The target is a putative Se/S carrier protein-like domain-containing protein from Bacillota.

Target sequence: MGKPMIMVNSITYAMKGRDILFSHGIKSYVERTPRGNEIGGCGYSIYVPERTDEAEKILTDMGIKILGRAERDGIS

Starting nanobody, numbered sequentially along its chain: QVQLVESGGGLVQAGGSLRLSCVVSGSVFSSAILGWYRQAPGKQRELVAAIDSDGDTDYVDSVKGRFTISKDNAKKTVYLQMNSLKPEDTADYFCNLQSGFYPPLDVWGQGTQVTVSS

Predicted starting complex, target first:
Amino acid sequence: MGKPMIMVNSITYAMKGRDILFSHGIKSYVERTPRGNEIGGCGYSIYVPERTDEAEKILTDMGIKILGRAERDGIS
Amino acid sequence: QVQLVESGGGLVQAGGSLRLSCVVSGSVFSSAILGWYRQAPGKQRELVAAIDSDGDTDYVDSVKGRFTISKDNAKKTVYLQMNSLKPEDTADYFCNLQSGFYPPLDVWGQGTQVTVSS
């Protein structure tokens, strides 16, 4: 049930990351970092429901600064 | 159902200004991340500006100081004020809504054309 999130520090990095993943056929969505998953206070998350390890590698290779990984504990 | 409808595009002289609007139907507007993208003929669609649920904004370098994204939660509308327009700003401009919460959403508008003549 945990939903994998890739953490980024800026809204443009988050949006560009989503665009990169889309071009690689990986669905993803951008949001403010969920409660309980903060890094550095404020931040953004890229929710990647499938292929999260591949997605993180793609983003890193393409120069997107990633702060870390987390699981979204979702509302269920 | 979430729908995005852009308006405000048109023909403008270089150095001029335009204000784009994107009206969002649906209940997720205030919690979503909204963005403006553009796509010039023969080019990939690119991010221009984004605004989050708290009203914090960011811009790509090519438009900083010239474009301003803003929103009105009561009208469920996001705006792009474009000043000091250049011919290279000519493109179709698209509004995008992102939400990662349940259910996740990635919704696009139909676009509005901006043409900047020299």

All structures and binding effects described here are inferred by computation, and none has been observed experimentally.

The first mutant combines I33H in CDR1 with N96I in CDR3 and is predicted to be very harmful. In the starting design, I33 rests against the target's I11, V30, E31 and Y44, while N96 only grazes target M15. The mutant cannot be placed reliably on the target. A polar ring may fit poorly where an aliphatic side chain sat, but either swap could be responsible, and the starting sequence remains the working design.

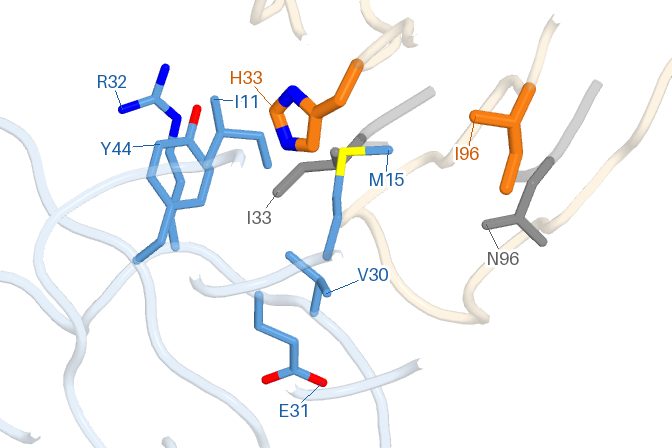
I33H and N96I near target I11, M15, V30 and Y44, with old side chains gray, new ones orange and target residues blue. Throughout, dashed lines are the polar contacts of just the one model drawn; the text counts only contacts that most of the models share.

G100S, in CDR3, is expected to reduce affinity and is set aside. The serine keeps the glycine's backbone hydrogen bond to target R72 and adds a hydrogen bond to target E31. Elsewhere, the binder gains hydrogen bonds to target R18 but loses packing against target M15, Y44 and Y47. The loop may need glycine's conformational freedom to seat properly.

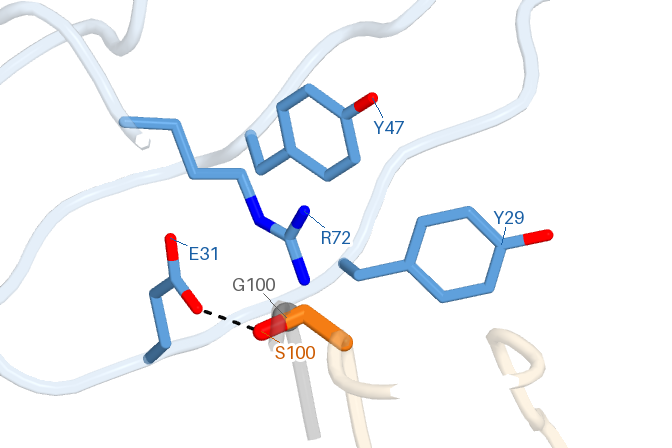
G100S beside target E31 and R72.

Pairing D58N in CDR2 with Q98W in CDR3 is predicted to be severely harmful, and the pair is dropped. D58 lies against target I11 and hydrogen-bonds to target T12. Q98 fits among the target's M15, R18 and V30, hydrogen-bonding to the V30 backbone. No dependable complex emerges for the mutant. Tryptophan may be too bulky for the glutamine's place, although its effect is not isolated.

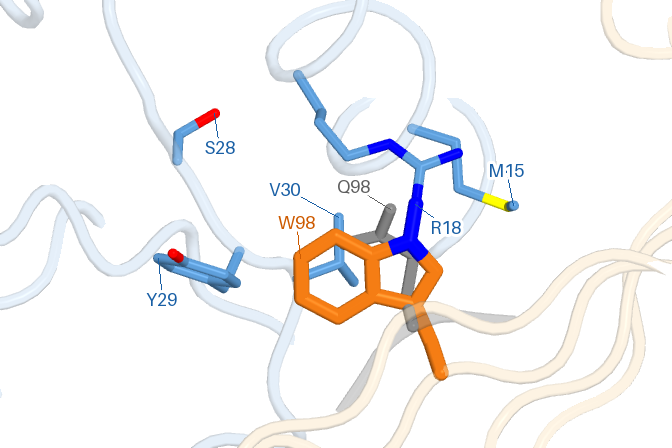
Q98W among target M15, R18 and V30.

D58G with the CDR3 swap S99T is predicted to be harmless, leaving the working design as it is. Glycine gives up the hydrogen bond to target T12 and most of the contact with target I11, while threonine, like serine, stays marginal. Binder A50 and F101 gain packing as I33 and D52 lose some. D58 thus appears dispensable, which casts more suspicion on Q98W in the previous mutant.

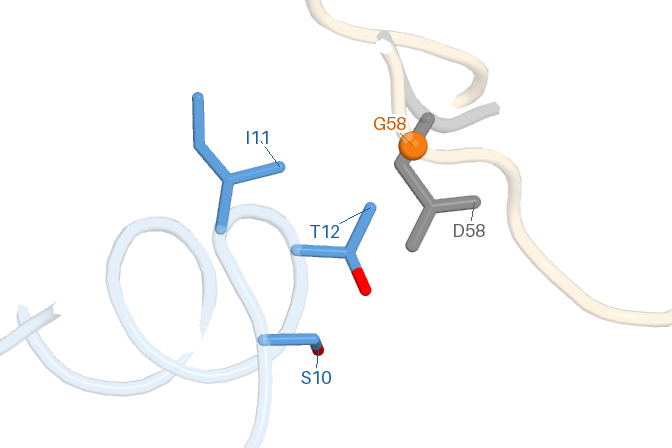
D58G next to target I11 and T12.

A large loss of affinity is expected from I51N in CDR2 together with D106E in CDR3, so neither is kept. I51 has little contact with the target, whereas D106 forms a salt bridge with target R18 and leans on target Y29. The mutant's binding mode is unresolved. Glutamate preserves the charge but may reach too far, or asparagine may disturb the nanobody's own hydrophobic packing.

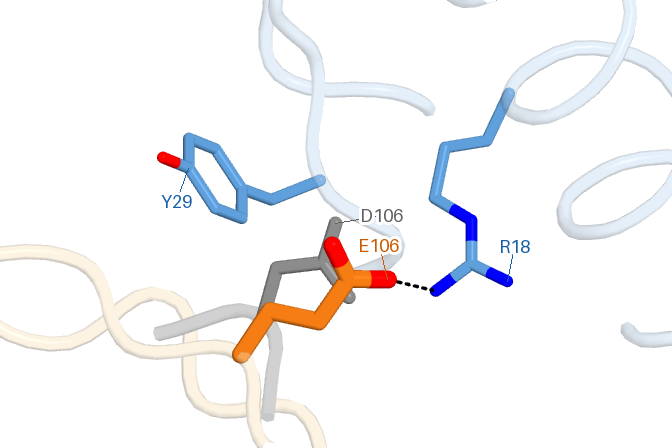
D106E with target R18 and Y29.

The CDR3 swap L105V is predicted to be harmless and is not adopted. Both side chains merely brush target Y29, so shortening this one probably removes little. Binder Q98 loses its contact with target M15 at no apparent cost.

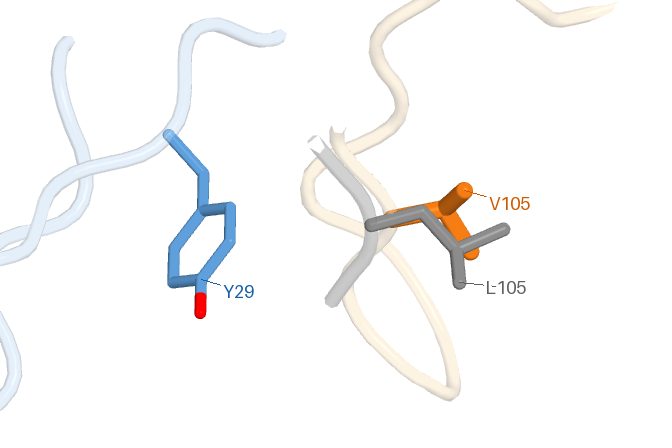
L105V near target Y29.

Together, the CDR1 swaps I33V and L34M are expected to enhance affinity, and this mutant becomes the working design. Valine keeps the isoleucine's contacts with target I11, V30 and E31 but no longer reaches Y44. Neither residue at position 34 engages the target steadily, and binder Y102 now settles against target I75. A smaller hydrophobic side chain at 33 may let the surfaces fit more comfortably, though this mutant cannot apportion the credit.

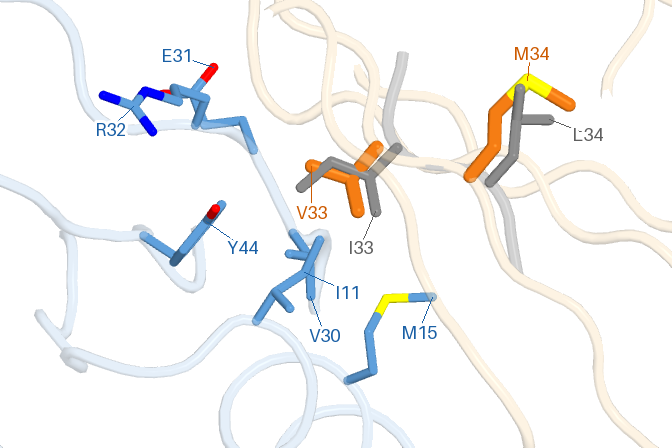
I33V and L34M with target I11, V30, E31 and Y44.

N96S combined with D106Y is predicted to be harmful and is discarded. Position 96 has only faint contacts before and after. Tyrosine at 106 lies against target R18 and Y29 and hydrogen-bonds to the backbone of target S28, but forfeits the salt bridge. Binder Q98 gains contacts while V33 and D52 lose some. The added packing may be a poor substitute for a charge partner to R18, though N96S could also contribute.

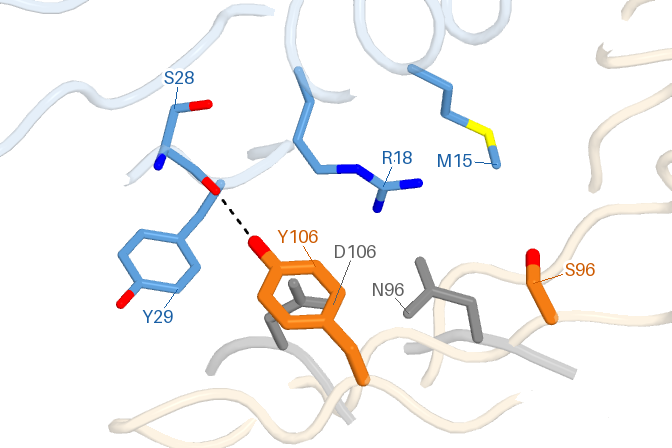
D106Y and N96S near target M15, R18, S28 and Y29.

No appreciable change in affinity is expected from Y102D in CDR3, and the tyrosine stays. Its ring rests on target I75, whereas aspartate only skims target K3 and I75. This recently gained contact therefore seems to matter little.

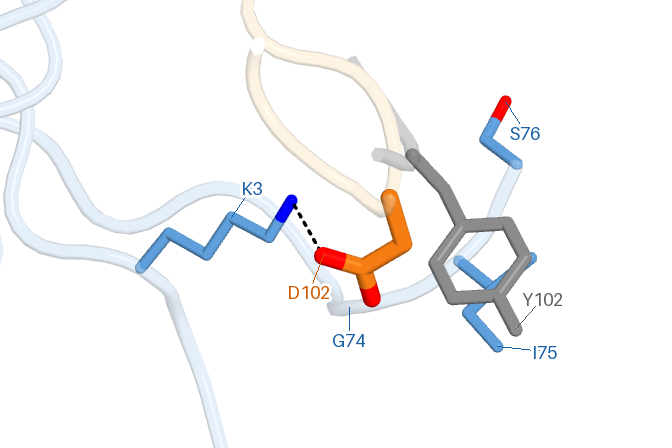
Y102D near target K3 and I75.

D52M, in CDR2, is predicted to be helpful and joins the working design. The aspartate makes a salt bridge with target R32 and a hydrogen bond to target Y44. Methionine gives up both, but stays against those residues and extends across target I11, V30 and E31. Binder D56 takes over the hydrogen bond to Y44 and D58 gains one to the I11 backbone, while V33 and A50 cede contact with I11. A flexible nonpolar chain probably suits this largely hydrophobic patch, especially as binder D54 and D56 still pair with R32.

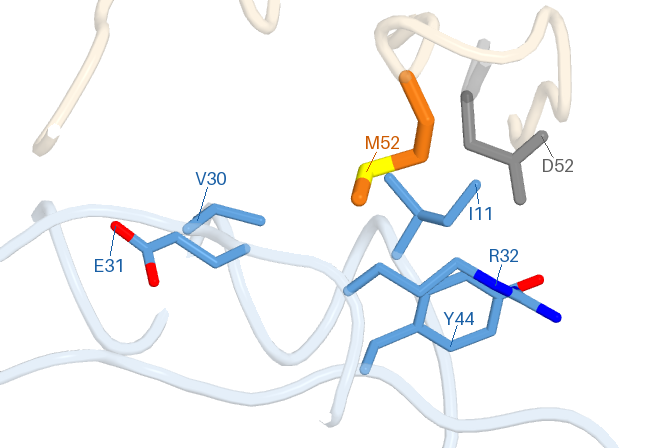
D52M among target I11, V30, E31, R32 and Y44.

M34D with Y59S, in CDR2, is expected to reduce affinity sharply and is not retained. Neither position has more than a glancing contact with the target. Even so, binder M52 loses target V30, F101 loses target R72, and D58 loses its bond to the target I11 backbone, despite some gains elsewhere. The damage may be indirect: position 34 usually faces the nanobody core, where a charge would be costly.

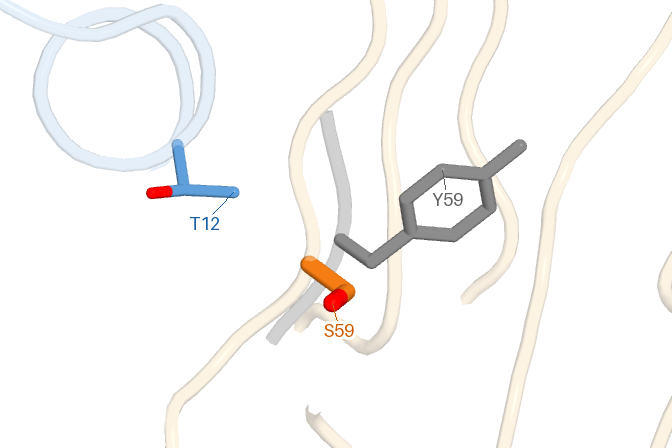
Y59S near target T12.

The pair S53G, in CDR2, and S99Y is predicted to be helpful, and both swaps enter the working design. Position 53 has no lasting target contact in either form. Tyrosine at 99 only brushes target Y29 and S76, and binder P104 loses its packing against Y29. These contacts do not explain the gain, which could reflect a change in the shape of either loop.

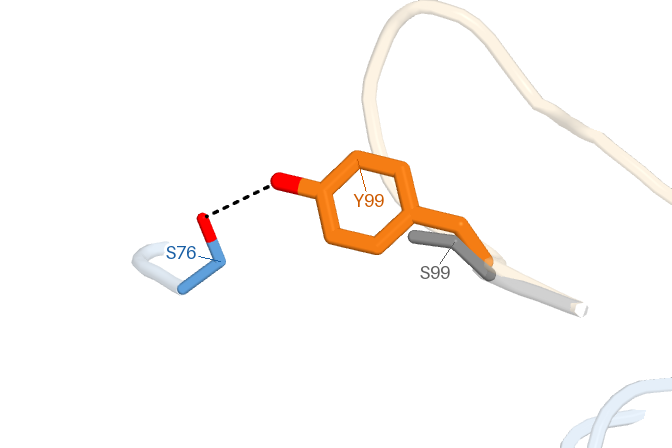
S99Y near target S76.

Y59F with Y99H is predicted to be harmless, and the working design is unchanged. Phenylalanine grazes target T12 just as tyrosine does, histidine remains at the fringe of target Y29, and binder P104 regains contact with Y29. Neither tyrosine appears specifically required.

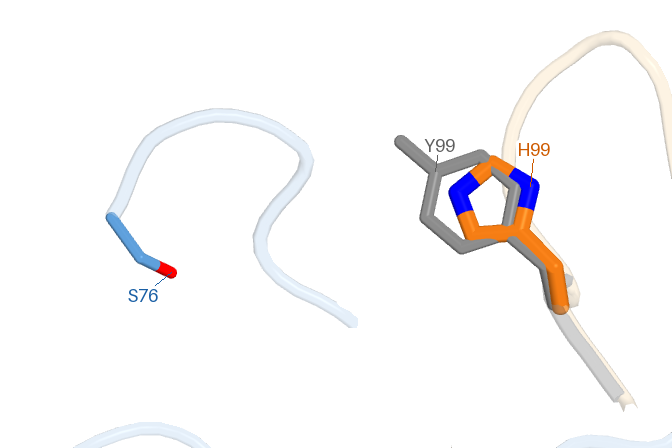
Y99H near target S76.

Affinity is expected to fall steeply with V33I and the CDR2 swap D54V, and both are rejected. Isoleucine adds contact with target E31, but binder M52 loses target I11 and V30. Valine at 54 abandons the salt bridge to target R32 and finds no steady partner. The larger residue at 33 may crowd the methionine, and R32 may be left less well accommodated, but the two effects are confounded.

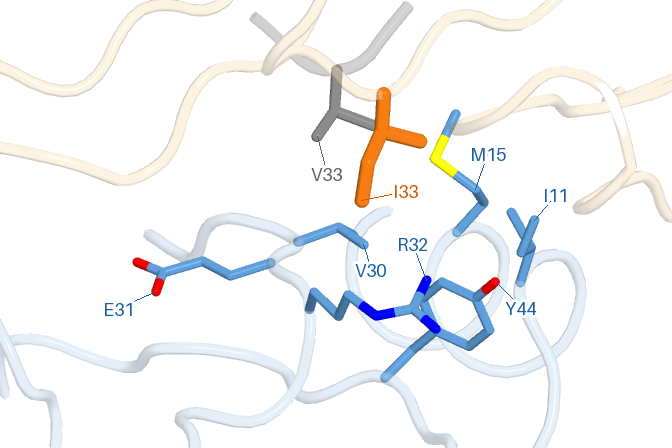
V33I with target I11, V30, E31 and Y44.

T57S in CDR2 together with F101I in CDR3 is predicted to be strongly harmful and goes no further. Position 57 stays peripheral to target I11. F101 spreads over the target's E31, R72, I75 and S76, of which isoleucine keeps only R72, while adding Y47. Binder G100 also loses its backbone bond to R72, and Q98 its packing against target V30. Loss of the broad aromatic ring is the likelier cause, perhaps because it braces the whole loop.

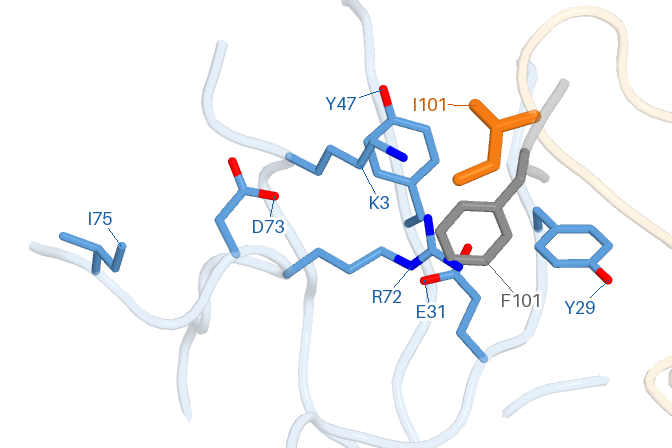
F101I among target E31, Y47, R72 and I75.

The mutant carrying F101G and D106K is expected to reduce affinity greatly and is abandoned. Glycine removes the ring that covers target E31 and R72, while lysine puts a positive charge where aspartate pairs with target R18. No trustworthy arrangement of the complex is found, and either change could plausibly account for that.

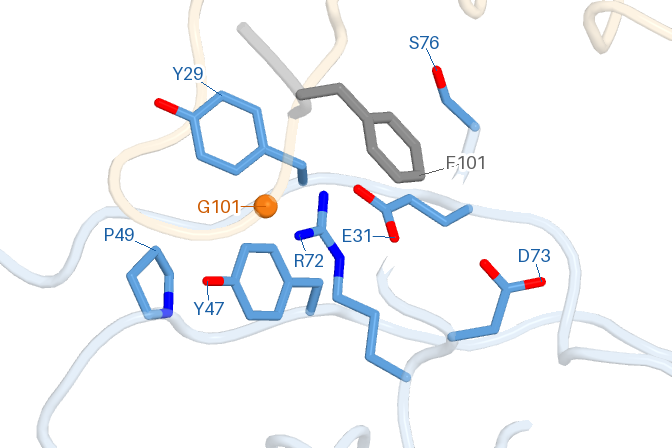
F101G, laid onto the working design's pose, near target E31, R72 and S76.

Reverting position 34 with M34L is predicted to be harmless, and methionine is retained. It touches target M15 only faintly, and leucine has no steady target contact. Their equivalence here suggests that I33V supplied the earlier benefit of that pair.

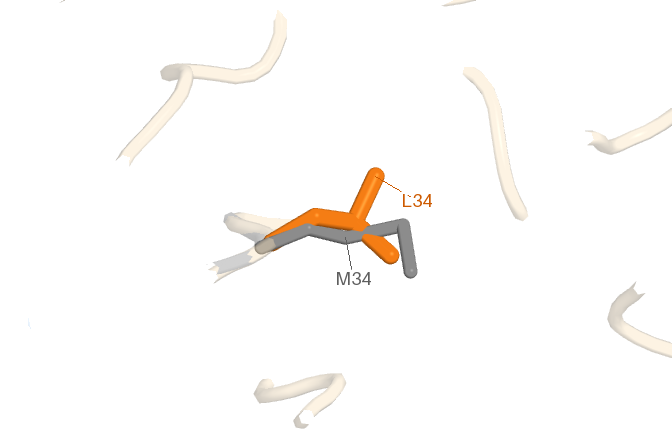
M34L, with no target residue close enough to be drawn.

D54Q is expected to leave affinity about the same and is not taken up. Glutamine loses the salt bridge but still lies against target R32, and binder D56 gains packing against target Y44. A charge at 54 thus seems optional, so loss of that charge alone is unlikely to explain the result for V33I with D54V.

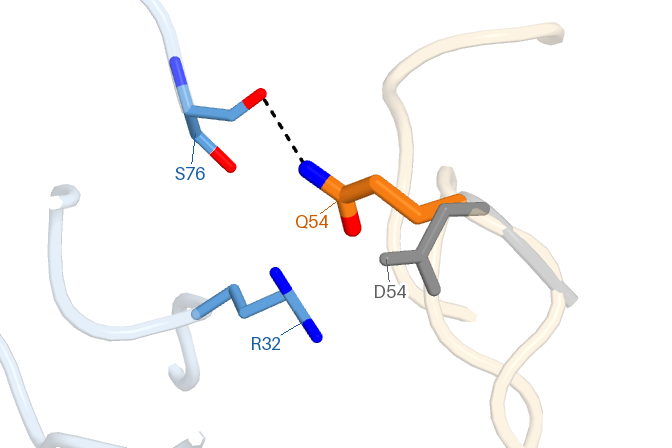
D54Q beside target R32 and S76.

The best design overall carries I33V, L34M, D52M, S53G and S99Y. It is predicted to bind far better than the starting nanobody, and its interface is modelled with confidence.

Final sequence: QVQLVESGGGLVQAGGSLRLSCVVSGSVFSSAVMGWYRQAPGKQRELVAAIMGDGDTDYVDSVKGRFTISKDNAKKTVYLQMNSLKPEDTADYFCNLQYGFYPPLDVWGQGTQVTVSS

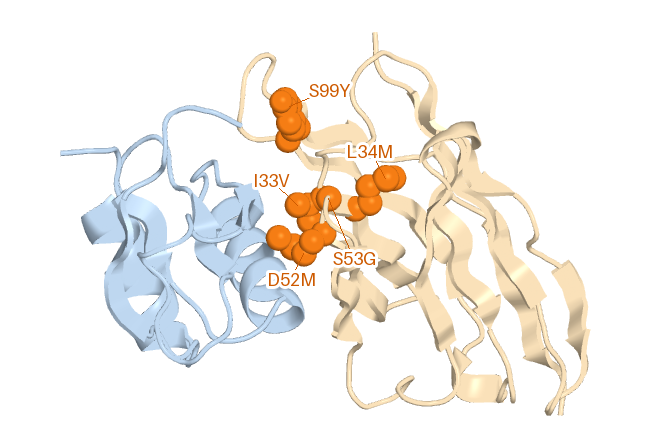
The final complex, with the target pale blue, the binder pale orange and side chains that differ from the start as orange spheres.

For this target, the predictions favor nonpolar coverage of the patch formed by its I11, V30 and Y44, using a flexible methionine at binder position 52 and probably a small valine at 33. Beside the patch, target R32 pairs with binder D54 and D56, although glutamine serves equally well at 54. Framework residues Y37 and L47 cover the target helix around T12, M15 and D19, but their importance is untested.

In CDR3, the predictions favor a glycine at 100, whose backbone bonds to target R72. With less certainty, since these positions change only in pairs, they also favor glutamine at 98 for the target V30 backbone, an aromatic ring at 101 across target E31 and R72, and aspartate at 106 opposite target R18. Binder positions 58, 99, 102 and 105 appear more permissive.

The changes to avoid, on these predictions, are a side chain at 100 and, more tentatively, a larger residue at 33 or 98, a smaller one at 101, a charge at 34 and replacement of D106. An added hydrogen bond or salt bridge is not in itself a guide to predicted affinity here, and the fit of the surrounding side chains appears to matter more.